Student: The target is a glutaminase from Microbacteriaceae: MNDPVAGIREMLSRAVVVLDHAGARDEAIARFVSPRRRLGFTRPAVMLPLGRVWRLGVLLLERDATVYATGSITRVTEPVRPNYQSLSAEQRRGYRAAAFKGGFAQGETVNFDATVIELDATQLRSSRGPLFLRGDSALVRWSRSAPDDDATDLESYLSDRVSLLVNPPEGA

The starting minibinder is: QIKLPFLSYNDLEDVEFDAGDPDDDDELFEKVAAALLASSLGKYIIKKLGSRESARAYIREVFNEYKENQ

Predicted structure:
Amino acid sequence: MNDPVAGIREMLSRAVVVLDHAGARDEAIARFVSPRRRLGFTRPAVMLPLGRVWRLGVLLLERDATVYATGSITRVTEPVRPNYQSLSAEQRRGYRAAAFKGGFAQGETVNFDATVIELDATQLRSSRGPLFLRGDSALVRWSRSAPDDDATDLESYLSDRVSLLVNPPEGA
Amino acid sequence: QIKLPFLSYNDLEDVEFDAGDPDDDDELFEKVAAALLASSLGKYIIKKLGSRESARAYIREVFNEYKENQ
Repeated sequence: MNDPVAGIREMLSRAVVVLDHAGARDEAIARFVSPRRRLGFTRPAVMLPLGRVWRLGVLLLERDATVYATGSITRVTEPVRPNYQSLSAEQRRGYRAAAFKGGFAQGETVNFDATVIELDATQLRSSRGPLFLRGDSALVRWSRSAPDDDATDLESYLSDRVSLLVNPPEGA
Repeated sequence: QIKLPFLSYNDLEDVEFDAGDPDDDDELFEKVAAALLASSLGKYIIKKLGSRESARAYIREVFNEYKENQ
């Protein structure tokens, strides 16, 4: 019986080779730091840069083959003062302002609240995250609410998501 | 219900920036769906599901789930 974690590492490494060779566009990954009140001051929220990733749906992949469970994204815009909107619109504006404060380039996409996936067979067999093992088969939960029976084979999921970054459909 | 085990919440977030910050979720959905269906990812979904209407229904389903889990 082969180590299924070694199989996962091979699939991720192959994806890195393909993405790097193609010069596929990567995105920022950052840590969101919430606003905090300290000694009479309010420190605004900020996105602290952590590096670059390729976004493959529910997975984020670094060049060293480190894989993350995706979190959220925002895009850098200079803050503007809006008319009052829903609470979700205010939150989205707050994330954009935090990315601007973090010094990211205008229009840049920033991934945040992502978590590293530890490639350990025991942890992956009990995982409720996007990457898990069923026996020796590596599977992807493509949605937070999807039942395990709807999970997709990791190799197929990576193939489709890498292809979309490298060779997006032309519309025919 | 049509399910394609593929589309994720951050795919919706990615196109959301072309939608502005509308007041209600129905207006937000209309703008997000239009942008997504026009994108390379949207064309992939249309191809897999066989029609633009099926792709839009799938996007609506994922969008509603996304909003419930925010």

Every structure and effect here is predicted, and none comes from a binding measurement.

Is Y9F+K67G predicted to let the binder engage the target more strongly?

Tutor: No, less strongly, with no reliable pose. The binder's Tyr9, which rests against target Arg144, loses its hydroxyl. Glycine removes Lys67's positive charge near target Arg92 but may loosen the binder's fourth helix. Either could be responsible.

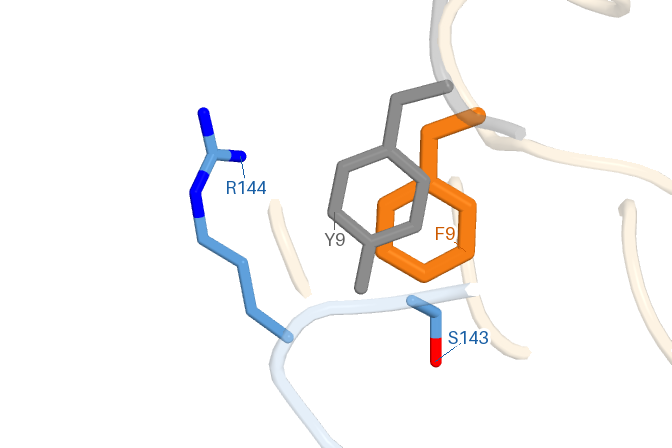
Y9F beside target Ser143 and Arg144, with the old side chain gray, the new orange and target residues blue. Only one of the repeated predictions is pictured each time, with dashes for its possible hydrogen bonds; some don't hold up in repeat predictions, and the text doesn't count them.

Student: Does E13D+D23Q improve or worsen predicted binding?

Tutor: It worsens it, leaving the placement uncertain. Binder Glu13 lies against target Ser72 and Ile73 and hydrogen-bonds to Ile73's backbone, which the shorter aspartate may not reach. Asp23 only grazes target Gln85, but its replacement could contribute.

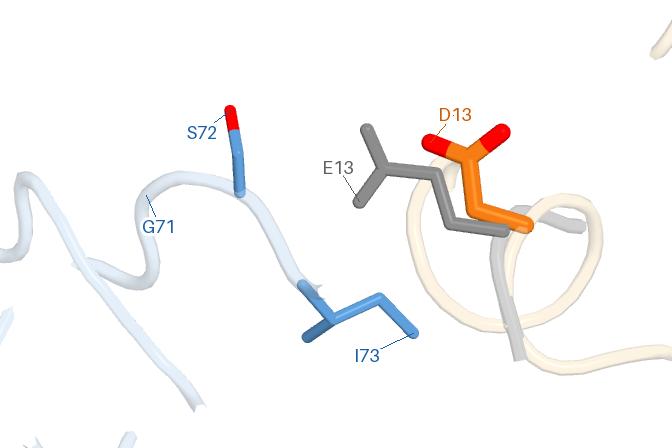
E13D with target Gly71, Ser72 and Ile73.

Student: Is the S8W variant a stronger predicted binder than the running best?

Tutor: No, equivalent, so it is not kept. Binder Ser8 only brushes the target, while tryptophan settles against its Gly57, Val58, Trp142, Ser143 and Arg144. Elsewhere, binder Asp18 gains a salt bridge and Glu65 loses a hydrogen bond. The extra contact brings no clear benefit.

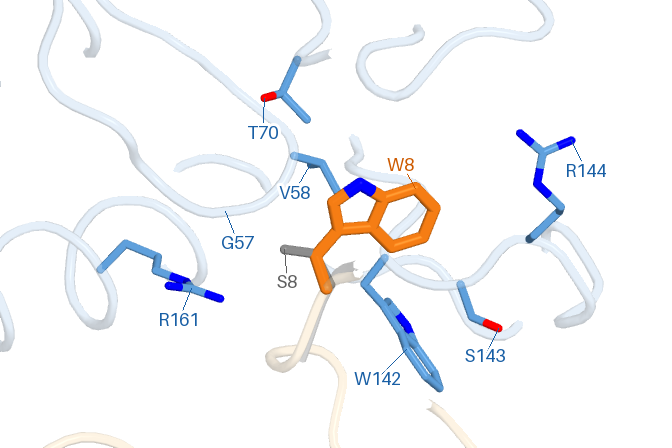
S8W among target Gly57, Val58, Trp142, Ser143 and Arg144.

Student: My supervisor asks: is the K3Y version expected to bind better than the running best?

Tutor: No, more poorly, and without a dependable pose. Lys3, in the binder's N-terminal loop, hardly meets target Trp142, so its contacts don't explain the loss.

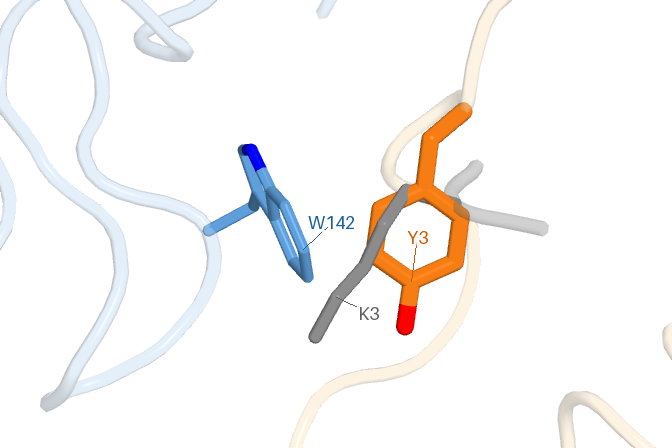
K3Y near target Trp142, overlaid on the earlier design's pose.

Student: Should D11P+Y58E make the modelled binder grip more strongly?

Tutor: No, far less strongly, and no clear pose emerges. Binder Asp11 forms salt bridges with target Arg55 and Arg161. Proline removes that charge and may distort the first helix. Binder Tyr58 only skims target Trp142, though changing it could also matter.

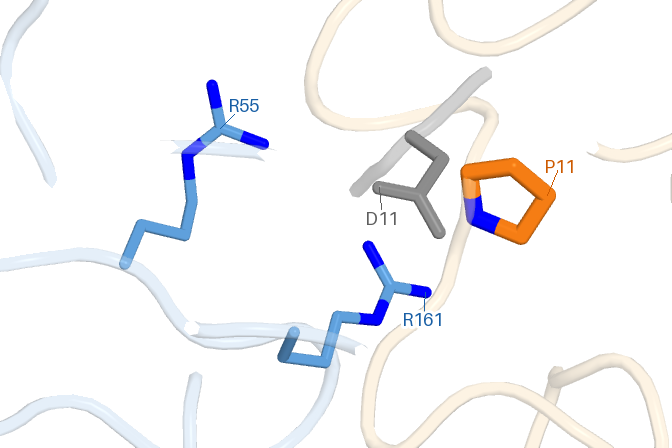
D11P with target Arg55 and Arg161, overlaid on the earlier design's pose.

Student: Can you tell me whether D14K helps or harms predicted binding?

Tutor: It harms it greatly, and the binder has no convincing placement. Its Asp14 sits against target Ile73 and pairs with Arg55 and Arg75. Lysine puts a positive charge between those arginines, probably turning attraction into repulsion.

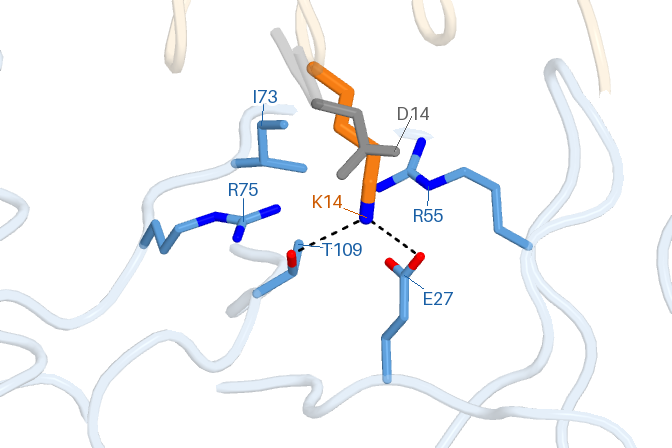
D14K with target Arg55, Ile73 and Arg75.

Student: Is N10L+D11Q computed to bind more strongly than the running best?

Tutor: No, much more weakly, with an unresolved pose. Leucine cannot make binder Asn10's hydrogen bonds to target Thr70 and the Gly57 backbone. Neutral glutamine cannot make Asp11's salt bridges. The two effects can't be separated here.

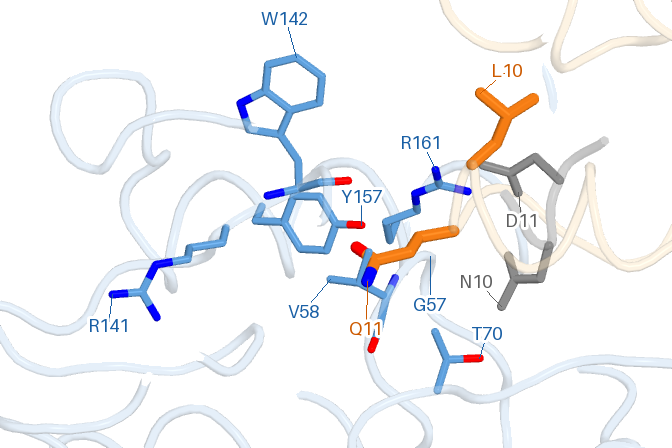
N10L+D11Q near target Gly57, Thr70 and Arg161, overlaid on the earlier design's pose.

Student: Would N10A+E13Q be a better binder in the predictions?

Tutor: Yes, and it becomes the running best. Binder Ala10 gives up asparagine's hydrogen bonds, evidently dispensable here, and touches target Ile73. Gln13 keeps glutamate's length and its bond to Ile73's backbone. Binder Ser8 now nestles against target Gly57 and Val58, hydrogen-bonding to Gly57's backbone. A smaller residue 10 may let the loop settle, but neither mutation is tested alone.

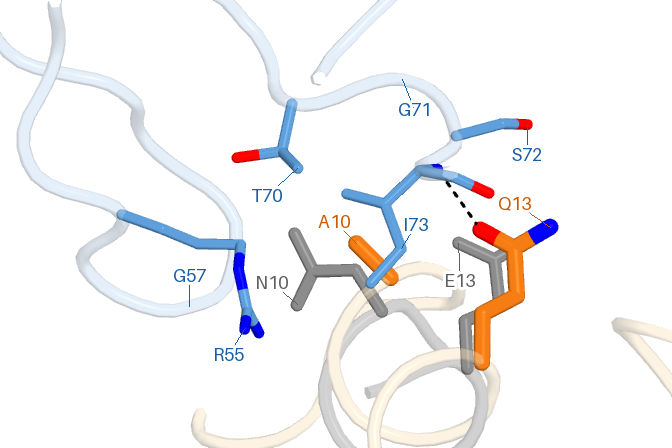
N10A+E13Q with target Gly57, Thr70, Ser72 and Ile73.

Student: Will F6Y+F17L give stronger predicted engagement?

Tutor: Yes, stronger, and both carry forward. Binder Tyr6 loses phenylalanine's packing against target Tyr157 and Arg161 but adds a hydrogen bond to Asp160, something its hydroxyl allows. Leu17 covers the same target patch as phenylalanine, Ile73, Thr74, Arg75 and Arg96, and gains a backbone hydrogen bond to Arg96. The credit belongs to the pair.

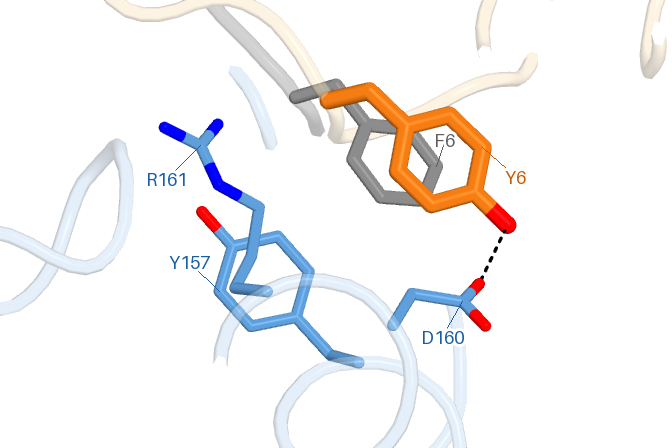
F6Y with target Tyr157, Asp160 and Arg161.

Student: Does D14E+L17R raise or lower predicted affinity?

Tutor: It lowers it sharply. Binder Glu14 still pairs with target Arg55 but loses Arg75 and lies near the negative Glu27. Arg17 gives up most of leucine's packing and brings its positive charge beside target Arg75. Both plausibly hurt.

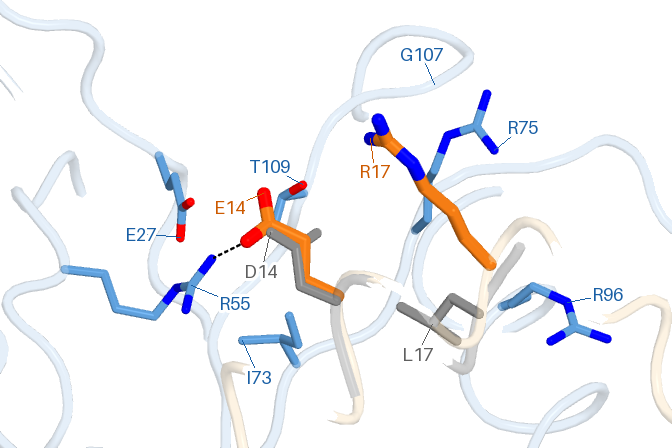
D14E+L17R with target Glu27, Arg55, Ile73, Arg75 and Arg96.

Student: Is the A10V+D11Y variant predicted to be stronger than the running best?

Tutor: No, far weaker, with no trustworthy pose. Binder Ala10 sits lightly beside target Thr70 and Ile73, where branched valine might crowd. Tyrosine removes Asp11's salt bridges. Each replacement of Asp11 so far accompanies a large loss, suggesting its charge matters, though another mutation is always present.

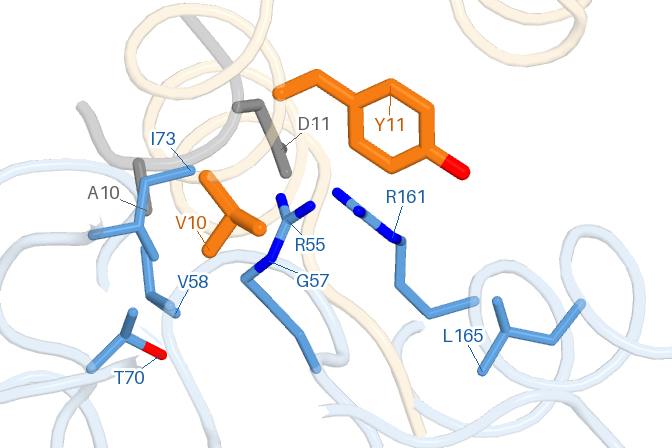
A10V+D11Y near target Arg55, Thr70, Ile73 and Arg161, overlaid on the earlier design's pose.

Student: My supervisor wonders about K48R+K67E. Is that expected to be a better binder?

Tutor: No, a poorer one. Binder Arg48 forms a salt bridge with target Asp160, which lysine scarcely reaches. Glu67 removes the like charge near target Arg92 but finds no lasting partner. Both look helpful, and binder Asp21 slipping off target Ala89 hardly explains the decline.

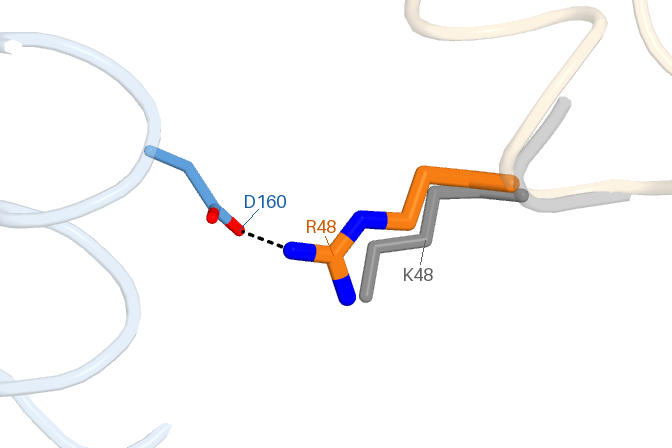
K48R with target Asp160.

Student: Is L7M predicted to let the binder hold on more strongly?

Tutor: Yes, so it joins the running best. Binder Leu7 has only faint contact with target Trp142 and Arg161, whereas Met7's backbone hydrogen-bonds to Trp142. Its neighbours Leu4, Pro5 and Tyr9 gain contact with target Asp150, Val140 and Trp142, respectively. Flexible, unbranched methionine may help the whole loop seat itself.

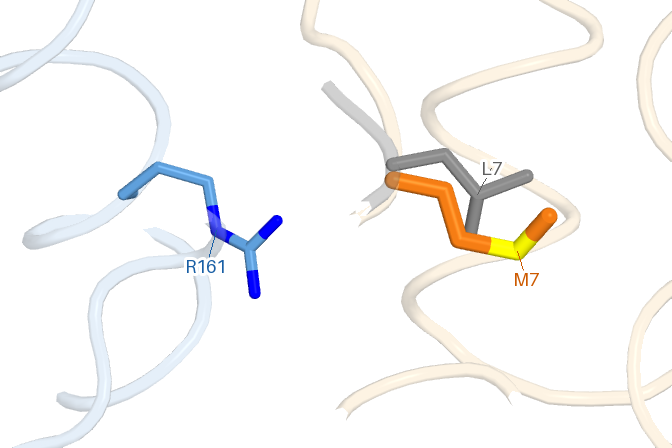
L7M near target Arg161.

Student: On this background, does S8W improve or worsen modelled binding?

Tutor: It worsens it greatly, despite being neutral earlier. Tryptophan reaches target Thr70, Ser143 and Arg144 but sacrifices binder Ser8's hydrogen bond to Gly57. Binder Lys3, Leu4 and Pro5 also lose contacts. The starting design lacks that bond and those contacts, so the bulky ring probably now has a better fit to disrupt.

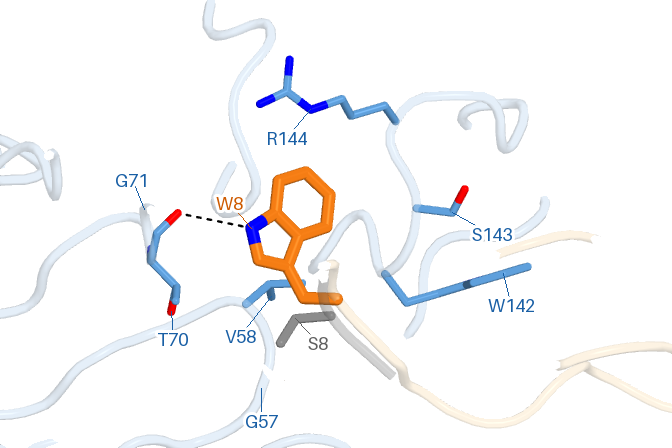
S8W among target Gly57, Val58, Thr70, Ser143 and Arg144.

Student: Is K3R+D24E a stronger predicted binder than the running best?

Tutor: No, about equal, and it is left behind. Binder Lys3 by now leans on target Trp142 and Ala146; arginine keeps the charge but touches them more lightly. Binder residue 24 stays acidic and has no persistent target contact either way.

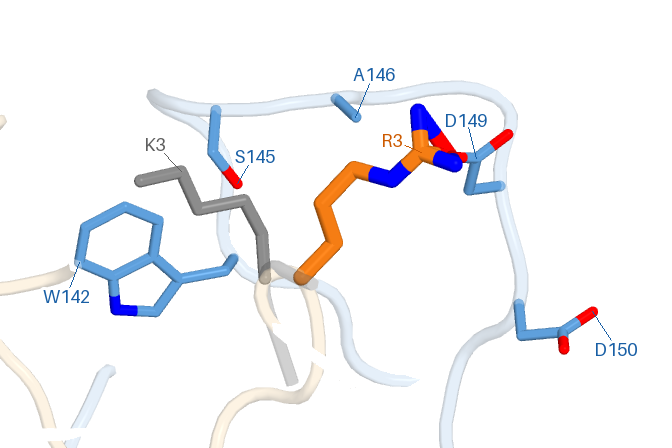
K3R with target Trp142, Ala146 and Asp150.

Student: And is the L4Y version expected to be the better binder?

Tutor: Yes, and it is kept. Binder Tyr4 lies against target Asp150, as leucine does, while binder Ile2 replaces Lys3 against target Trp142. The broader ring may shift the loop favorably, though the contacts leave the reason unclear.

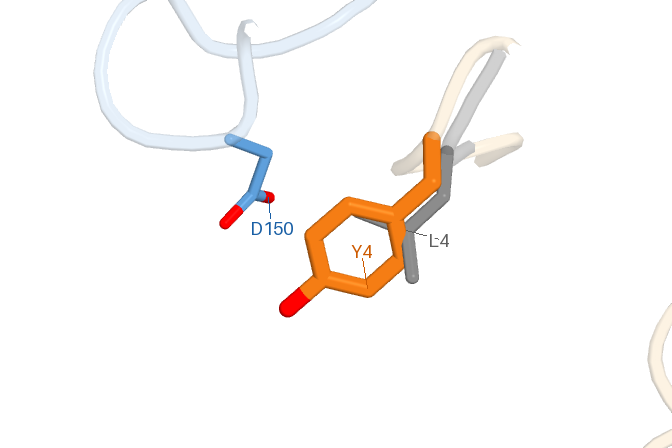
L4Y with target Asp150.

Student: Which design is best overall?

Tutor: The one carrying L4Y+F6Y+L7M+N10A+E13Q+F17L. It has a confident modelled interface and is predicted to bind far better than the start.

Its sequence is: QIKYPYMSYADLQDVELDAGDPDDDDELFEKVAAALLASSLGKYIIKKLGSRESARAYIREVFNEYKENQ

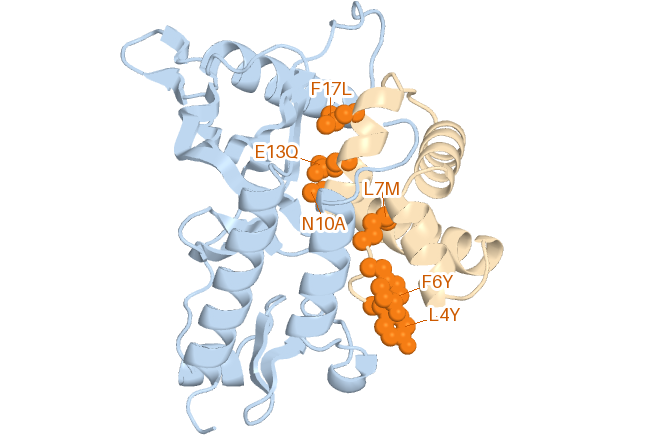
The final complex, with the target pale blue, the binder pale orange and side chains that differ from the start as orange spheres.

Student: What does this target want from a binder?

Tutor: The predictions favor acidic side chains facing its arginines: binder Asp11 at Arg55 and Arg161, and Asp14 at Arg55 and Arg75. Binder Asp18 also pairs with target Arg75, and Glu16 and Asp21 with Arg92. Along the target's Ser72–Arg75 strand, they favor a small Ala10, a Gln13 long enough to bond to the backbone, and a hydrophobic Leu17, although these arrive in paired mutations.

They also favor a closely seated binder loop running past target Trp142, with Tyr4, flexible Met7 and a small Ser8 bonded to target Gly57. Binder Pro5 supplies much of the packing, while Tyr6 holds target Arg161 through its backbone; its bond to Asp160 does not persist. Binder Tyr44 and Lys48 engage that aspartate in the final model.

The predictions argue against positive charge at binder position 14, tyrosine at 3, and tryptophan at 8 once the loop is seated. Less directly, they discourage replacing Asp11, shortening residue 13, lengthening Asp14 or putting arginine at 17. An added contact alone does not guarantee better predicted binding.